# Minibinder design against a bacterial transcriptional repressor

Target, a transcriptional repressor from Bacteria: MKDRKESYLNKLRENNFKLTPKRKAIIDFFLCKERYLTPQDLWEGLKKKFKHLGLPSIYRNLETFSKCGILTKIQRPDRRLYYGLCNSKNKHHHHIICIKCGKVEEFSDCDLFRKKTIKGFKVVSHSLQIEGICVNCR

Starting minibinder, the first working design: DFEIEVLEVEYDDDDDLYLILLRIKIKTDDGEEYYVILLIVLDKNGNIKRIEYYYDEDLWELFDILN

Modelled complex:
């Protein structure tokens, strides 16, 4: 049963966004590339398919998809913004990104975020960005 | 002190909106330069519906190396 695309489309429906050909094409592009992309990467890949798909609508849709939980937004050490498909179901997940090729893997086994208090503070959330070099780039 | 550059103006026919993408260059008294990408969303009547911004930190890593 292959319904990964439908899960992402349902997130758009749940947030009252139209399912347009442009938005479907954006999801398809991320499913095809299976890596993190910049706004320009996405625009360059789709601008020939749609006459009126500009960089402003790319930025708007990337932000919309991130807020809907379709994409994960990551800022790399070069401080550029990158977006990639979010595979988590609702569990707390972290990412490790290859600084050479941009490959991203998800993991959820982190003992540090199991703590309820730290130095008297009640822990309500945390975020973690980890960078490495994948096996293909070592 | 700051400079504003219009990168692109787009009509989004999916939602009947006008989109303006700006780059704002901010130069501090210390000579540091920052770039902010601003997206302005207008309805068909020209009313501002939304303003989003994106912080561009590309220069921080290079600045650390040079200093």
């Amino acid at each position: 049963m292959k319904d990964r695309k439908e899960s992402y489309l349902n997130k758009l429906r749940e947030n009252n966004f139209k399912l347009t050909p442009k938005r479907k094409a954006i999801i398809d592009f991320f499913l095809c590339k299976e890596r993190y992309l910049t706004p320009q990467d996405l625009w360059e890949g789709l601008k020939k398919k749609f006459k009126h798909l500009g960089l402003p609508s790319i930025y708007r849709n990337l932000e919309t998809f991130s807020k809907c939980g379709i994409l994960t937004k990551i800022q790399r050490p070069d401080r550029r913004l990158y977006y990639g498909l979010c595979n988590s179901k609702n569990k707390h997940h972290h990412h490790i990104i290859c600084i050479k090729c941009g490959k991203v893997e998800e993991f959820s086994d982190c003992d540090l975020f199991r703590k309820k208090t730290i130095k008297g503070f009640k822990v309500v959330s945390h975020s973690l960005q980890i960078e490495g070099i994948c096996v293909n780039c070592r | 002190d700051f400079e504003i550059e219009v990168l692109e103006v787009e009509y989004d026919d999916d939602d009947d909106l006008y989109l303006i993408l700006l780059r704002i260059k901010i130069k501090t008294d210390d000579g540091e330069e920052y770039y902010v990408i601003l997206l302005i969303v207008l309805d068909k009547n020209g009313n501002i519906k939304r303003i989003e911004y994106y912080y561009d930190e590309d220069l921080w890593e290079l600045f650390d190396i040079l200093n």

Every structure and every binding effect described here was computed, not measured.

## Strand 1 and the loop after it

Design 1 combined E to Q at position 8, E to Y at 10, Y to F at 11 and D to N at 14. In strand 1, the side chain of the binder's E8 hydrogen-bonded to the backbone of the target's L55, and E10 did the same with G54 and S57, also bonding to S57's side chain. Binder Y11 had no steady contact; D14, in the next loop, held the target's K18 and T20. Binding after these substitutions was predicted to be far worse than that of the working design, which stayed unchanged. The model gave no trustworthy placement, so new contacts can't be read. A bulky, uncharged ring at position 10 may be a poor stand-in for a compact acid.

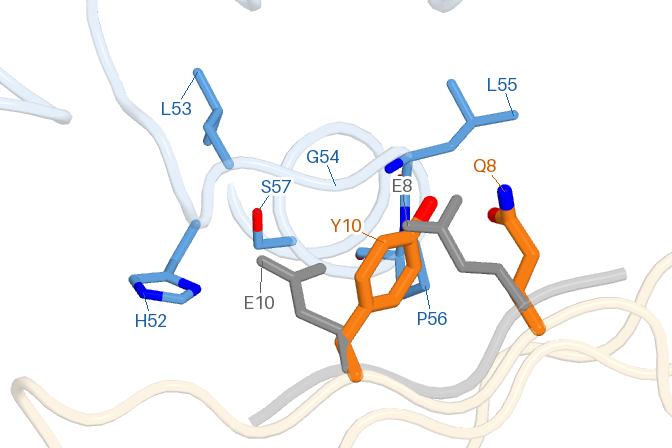
E10Y and E8Q near the target's G54, L55, P56 and S57, with the variant laid onto the earlier pose: old side chains gray, new ones orange, target residues blue. Here and below, any dashes link polar atoms that lie close in one sampled model; only those that persist from model to model count as bonds in the text.

Design 2 carried E to Q at position 8, E to D at 57 and W to L at 60. Besides E8's contacts, this touched binder E57, which lay against the target's R79, and W60, a helix residue with no steady target contact. The model suggested that the trio hindered recognition of the target, and it was dropped. With no reliable pose, the contacts don't explain the result or single out a substitution.

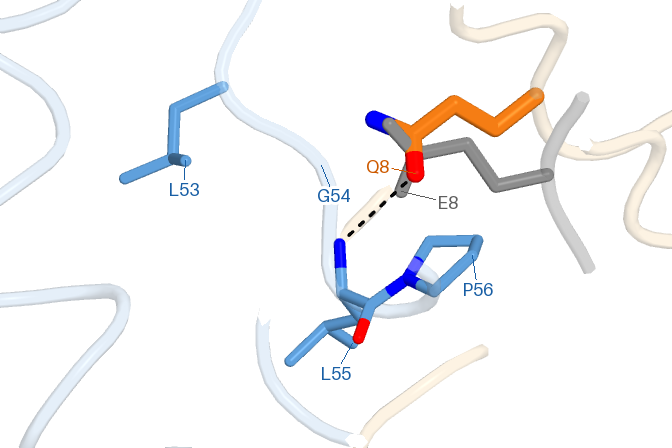
E8Q beside the target's L53, G54, L55 and P56.

Design 3 brought E to P at position 10, D to P at 13, L to M at 19 and Y to Q at 54. Binder D13 had formed a salt bridge with the target's K22, L19 in strand 2 covered P56, S57 and R60, and Y54 sat on Y59 and L81. Carrying all four, the binder was predicted to bind far worse than the working design, which was kept. The new interface could not be resolved. Proline has neither the charge nor the polar side chain of the acids it replaced at 10 and 13, a likely handicap.

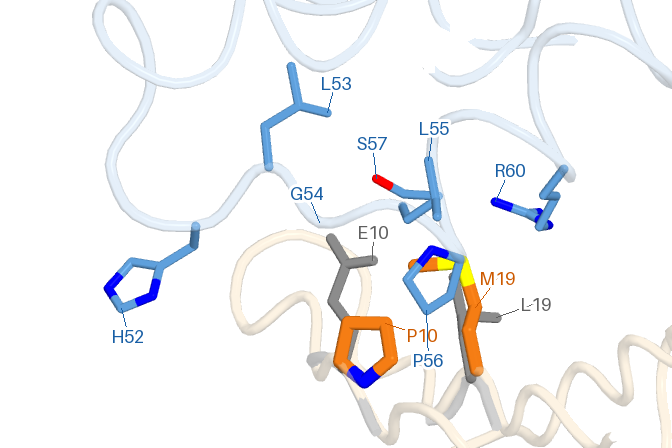
E10P and L19M near the target's G54, P56, S57 and R60, with the variant laid onto the earlier pose.

Design 4 changed E to R at position 8, R to K at 50 and Y to R at 54. Binder R50, in strand 4, had stood near the like-charged K67 of the target; E8 and Y54 had the contacts already described. Summed up in a word, the predicted effect was worse, by a wide margin, and the working design stood. No dependable pose came back. Arginine reverses the charge at position 8, which may not suit the spot E8 had filled, while lysine at 50 left a positive charge near K67.

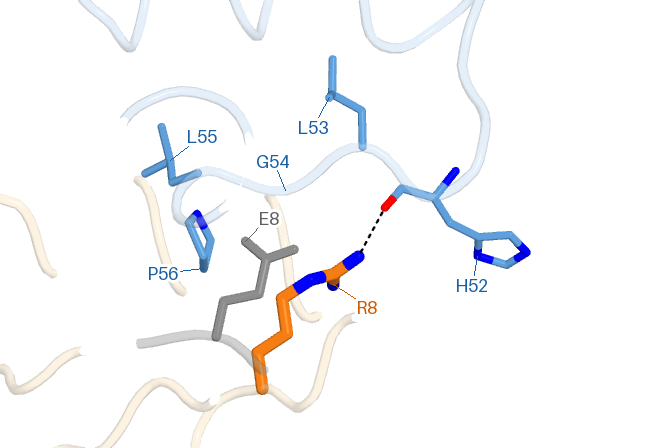
E8R beside the target's H52, L53, G54, L55 and P56.

Design 5 joined E to K at position 8, E to P at 10, L to M at 19 and E to D at 52. Binder E52, in strand 4, had a salt bridge with the target's K67 but also sat against the like-charged E63. Under this set, predicted affinity moved sharply downward, and nothing was carried forward. The pose was again too uncertain to read. Two acids facing the G54 to S57 stretch were lost at once, which probably hurt, though their shares can't be separated.

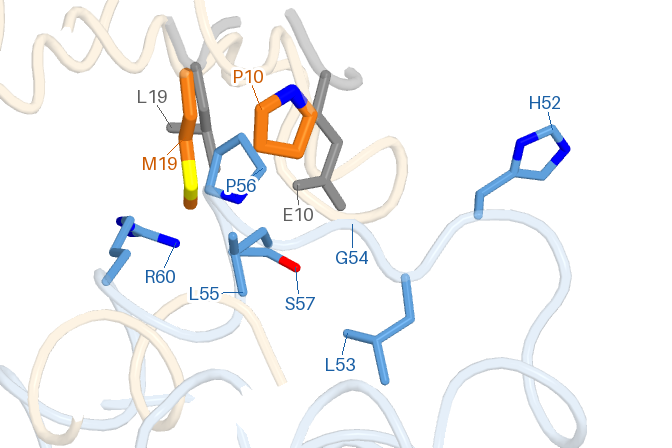
E10P and L19M near the target's G54, P56, S57 and R60, with the variant laid onto the earlier pose.

## Strand 2 and its neighbors

Design 6 had E to I at position 10, D to N at 12, L to A at 19 and E to K at 61. Binder D12 had paired with the target's R60 in a salt bridge, L19 had covered P56, S57 and R60, and E61 had no steady contact. With these substitutions, the binder was predicted to grip the target much worse, so the working design remained. No contacts could be assigned. Losing charge at 10 and 12 and bulk at 19 could each have contributed.

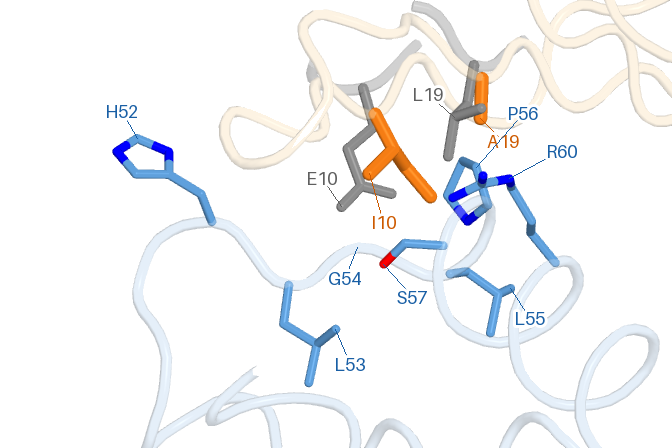
E10I and L19A near the target's G54, P56, S57 and R60, with the variant laid onto the earlier pose.

Design 7 made position 8 E to L, 19 L to F, 39 L to Y and 54 Y to A. Binder L39, in strand 3, had rested on the target's P56 and R60, close to where L19 lay. Binding after this set was predicted to be worse than that of the working design, which was retained. The modelled placement was not reliable. Larger rings at 19 and 39 may have crowded a surface that had held two leucines.

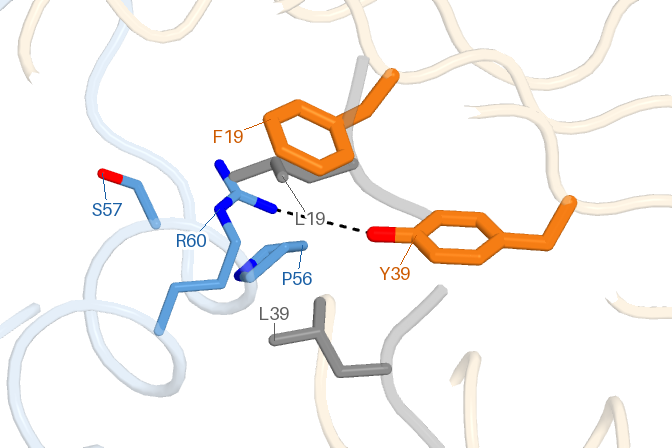
L19F and L39Y beside the target's P56, S57 and R60.

Design 8 contained E to L at position 10, D to Q at 15 and Y to L at 54. Binder D15, in the first loop, had formed salt bridges with the target's R23 and R60. The model suggested that the combination strongly hindered recognition of the target, and it was set aside. Its interface could not be placed with confidence. Both leucine at 10 and glutamine at 15 gave up a negative charge, a plausible loss beside arginines and polar groups.

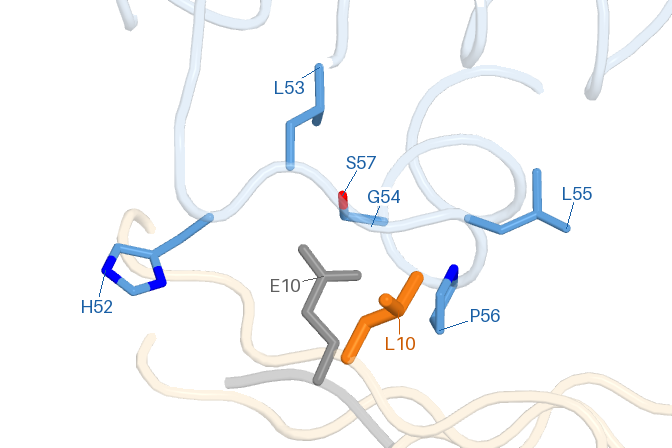
E10L near the target's H52, G54, L55, P56 and S57, with the variant laid onto the earlier pose.

Design 9 paired L to D at position 19 with E to L at 52, E to D at 57 and E to M at 61. The old residues at 19, 52 and 57 had the contacts given above; E61 had none that was steady. Carrying them, the binder was predicted to bind worse than the working design, which did not change. The pose remained unclear. An acid at 19 probably sits less comfortably against P56 than leucine did, although R60 is also nearby.

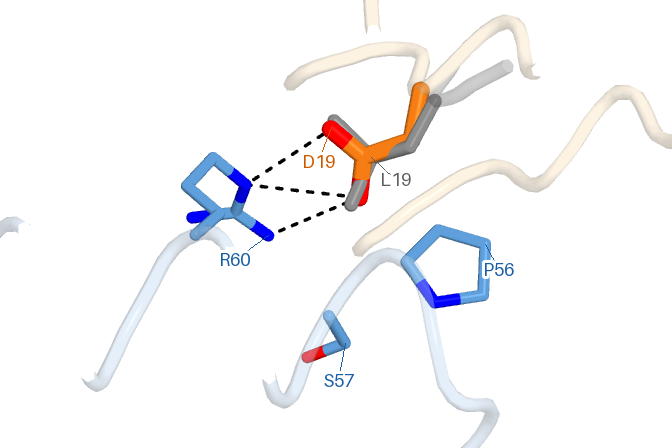
L19D beside the target's P56, S57 and R60.

## Strand 4 and the loop beyond it

Design 10 took E to Q at position 8, R to E at 50, E to H at 52 and Y to M at 54. Before the change, binder R50 faced the like-charged K67 of the target, and E52 faced both K67 and the like-charged E63. In a word, the predicted effect was better, by a large margin, and all four were carried forward. Q8 now touched P56, E50 formed a salt bridge with R60, H52 made only slight contacts, and M54 sat on Y59. Binder D56 also reached Y59 and L81. Swapping repulsion for attraction at 50 is a likely contributor, but the substitutions were not tested apart.

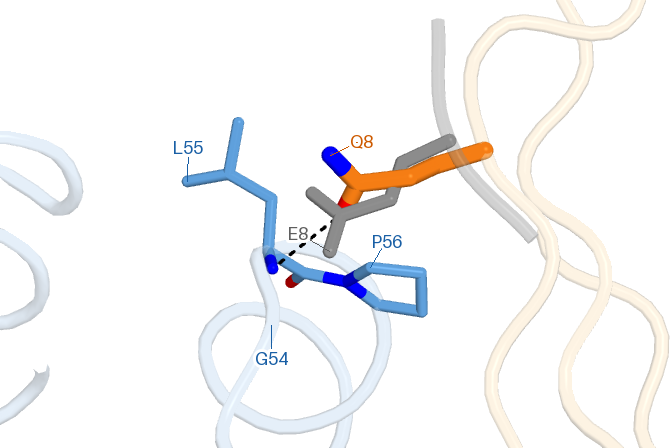
E8Q beside the target's G54, L55 and P56.

Design 11 used E to Q at position 10, L to K at 17 and L to M at 19. Binder L17 had made only a slight contact with the target's R60; E10 and L19 still had their original partners. Under this set, predicted affinity fell steeply, and the working design held. Q10's side chain now bonded to the backbone of H52 instead of G54 and S57, while M19 kept all of leucine's contacts. K17 lay against R60, where two positive charges may repel. Binder Y55 and D56 also lost contacts with Q75, R79 and L81.

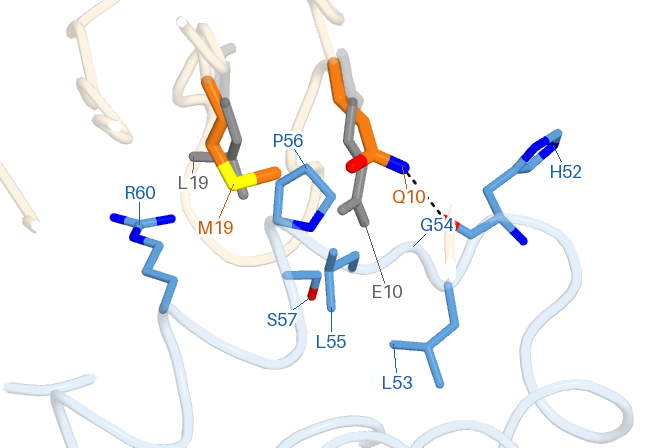
E10Q and L19M near the target's H52, G54, P56, S57 and R60.

Design 12 introduced E to D at position 10, L to F at 19, L to D at 39 and F to M at 63. Positions 10, 19 and 39 all met the target's P56; binder F63, in the helix, had no steady contact. With these changes, the binder was predicted to grip the target far worse, and they were discarded. No credible pose was available. Aspartate keeps the charge at 10 but is shorter, so it may not reach the same partners.

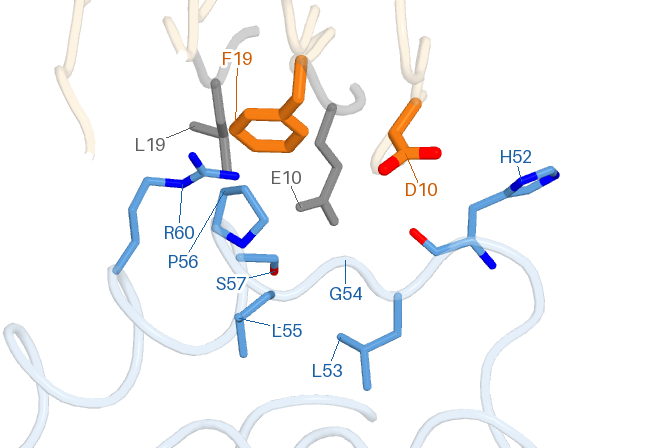
E10D and L19F near the target's G54, P56, S57 and R60.

Design 13 altered E to Q at position 10, M to W at 54, D to E at 58 and L to F at 59. Binder M54 and L59 had both rested on the target's Y59, and D58 had a salt bridge with R80. Binding was predicted to be far worse than that of the working design, which stayed in place. W54 still met Y59, but F59 moved to L55 and E58 to L81, without the salt bridge. Q10 again bonded to H52's backbone rather than to G54 and S57, suggesting that the uncharged amide doesn't replace glutamate's contacts here.

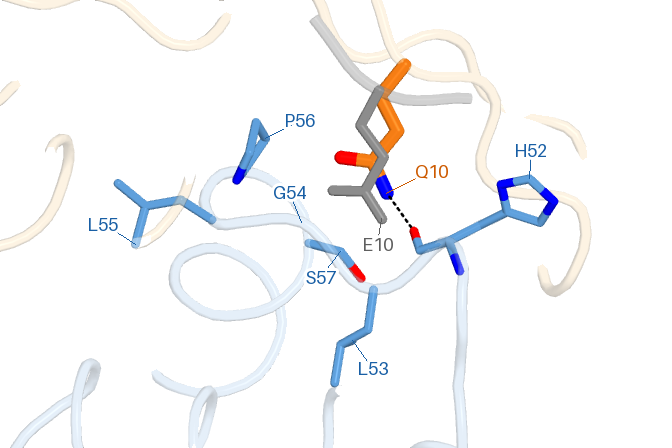
E10Q near the target's H52, G54, L55, P56 and S57.

## Strand 3 and the last loop

Design 14 trimmed four positions: L to V at 21, L to G at 39, Y to V at 55 and L to V at 59. Binder L21 barely met the target's P56, L39 lay on P56 and R60, Y55 made a backbone hydrogen bond to Q75 and covered R79, and L59 touched Y59. The model suggested that this set severely hindered recognition, so it went no further. The whole pose shifted; positions 39, 55 and 59 lost steady contact, and D12 exchanged R60 for K22. Less side-chain surface is a reasonable explanation.

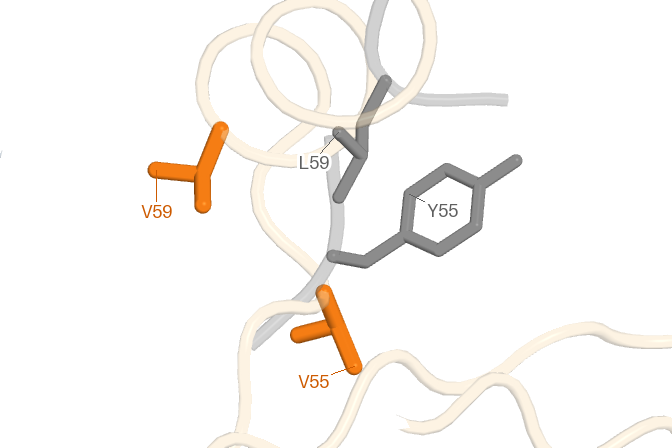
Y55V and L59V, with the old binder laid onto the new pose and no target residue close enough to be drawn.

Design 15 placed Y to R at position 34, V to D at 36 and E to D at 57. Binder Y34 and V36 had no steady target contact, whereas E57 shared a backbone-to-backbone hydrogen bond with R79 and also lay on R80. Carrying the three, the binder was predicted to bind better than the working design, and they became part of it. D36 and D57 both formed salt bridges with R79, a likely benefit of opposite charge. R34 lay against R79 despite their like charge, so its own value is unclear.

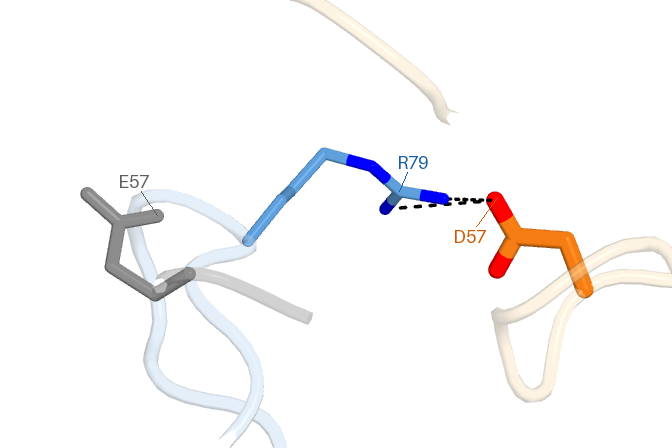
E57D beside the target's R79, with the old binder laid onto the new pose.

Design 16 tried L to M at position 19, Y to P at 55 and D to E at 58. Binder Y55 now covered the target's Q75 and R79, and D58 had no steady contact. Put in one word, the predicted effect was worse, and the working design was kept. M19 held P56, S57 and R60 as leucine had, and E58 gained R80. P55 made only slight contacts with Q75, R79 and L81, so losing the broad tyrosine ring is the likelier weakness.

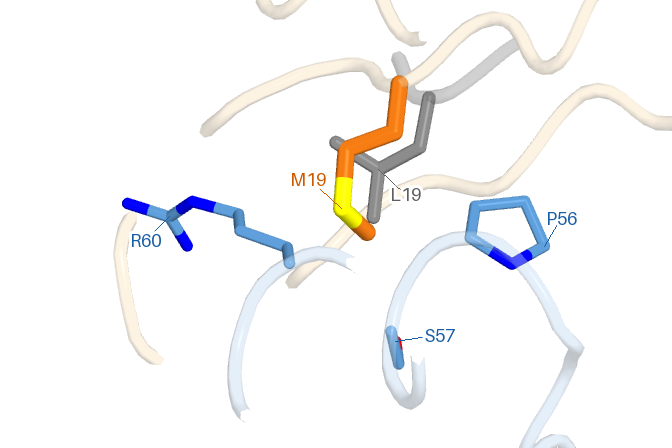
L19M beside the target's P56, S57 and R60.

Design 17 put in L to M at position 19, L to I at 39 and E to Q at 50. Binder L39 had covered the target's P56, Y59 and R60, and E50 had its salt bridge with R60. Under these substitutions, predicted affinity dropped markedly, and none was adopted. The pose shifted: M19 lost R60, I39 kept only P56, and Q50 had a hydrogen bond to R60 in place of the salt bridge. Losing E50's charge probably weakened its hold on R60.

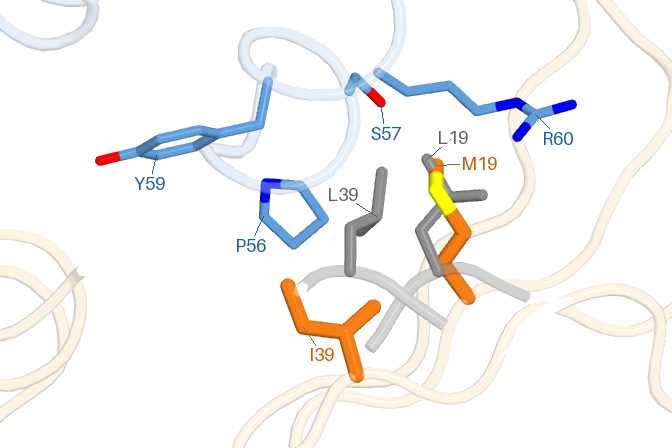
L19M and L39I near the target's P56, S57, Y59 and R60.

Design 18 included D to E at position 13, N to E at 45 and D to T at 56. Binder D13 had a salt bridge with the target's K22, while N45 and D56 had no steady contact. With all three, the binder was predicted to grip the target about the same, and the working design was left alone. E13 kept the salt bridge, as its matching charge would suggest, and E45 touched nothing steadily. T56's side chain bonded to the backbone of R79 and met L81, but Y55 lost Q75 and R79.

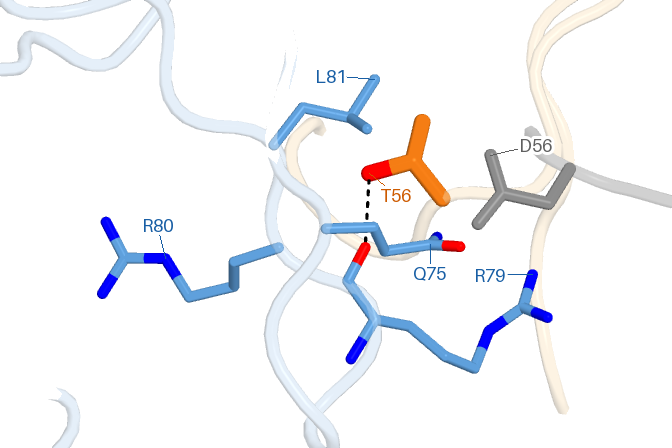
D56T near the target's Q75, R79, R80 and L81, with the old binder laid onto the new pose.

Design 19 set Q to F at position 8, D to W at 12, D to N at 14 and E to S at 50. Binder Q8's side chain had bonded to the backbone of the target's L55, D12 and E50 had each paired with R60, and D14 had met K18 and T20. Binding was predicted to be far worse than that of the working design, which again went unchanged. The model offered no clear pose. Two negative partners of R60 disappeared together, a probable cost.

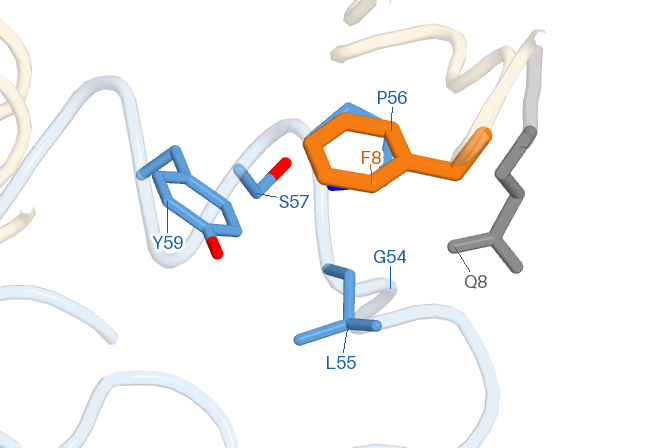
Q8F near the target's G54, L55, P56, S57 and Y59, with the variant laid onto the earlier pose.

Design 15 therefore finished as the overall best, predicted to bind far better than the starting binder: DFEIEVLQVEYDDDDDLYLILLRIKIKTDDGEERYDILLIVLDKNGNIKEIHYMYDDDLWELFDILN

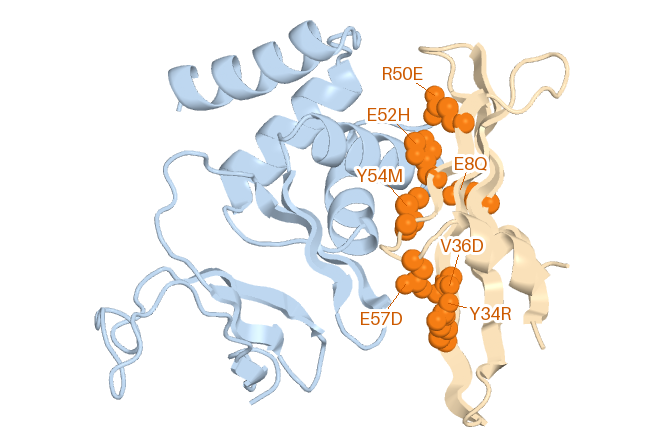
The whole final complex, with the target pale blue, the binder pale orange and the side chains that differ from the start shown as orange spheres.

## What this target wants from a binder

The predictions favor glutamate at binder position 10, where its side chain meets G54 and S57. Tyrosine, proline, isoleucine, leucine, glutamine and aspartate all appeared in weaker designs, though never alone. Position 8 is best kept polar: glutamine is in the final design, while arginine, lysine, leucine and phenylalanine came with losses.

Leucines at 19 and 39 suit the surface around P56 and R60. Methionine at 19 often kept the contacts, but no design containing it was predicted to improve. Around them, acids fit the target's positive residues: 12, 15 and 50 for R60, 13 for K22, and 36 and 57 for R79. At 13, aspartate and glutamate looked interchangeable. Aspartate at 57 also appeared in two weaker designs, so its benefit may depend on its companions.

Methionine at 54 and tyrosine at 55 complete the modelled contact with Y59, Q75 and R79. The main things to avoid are uncharged replacements at 10 and 50, a positive charge at 50 near K67, and heavy trimming of the residues that cover the target. Because substitutions always came in groups, these remain preferences, not proven rules.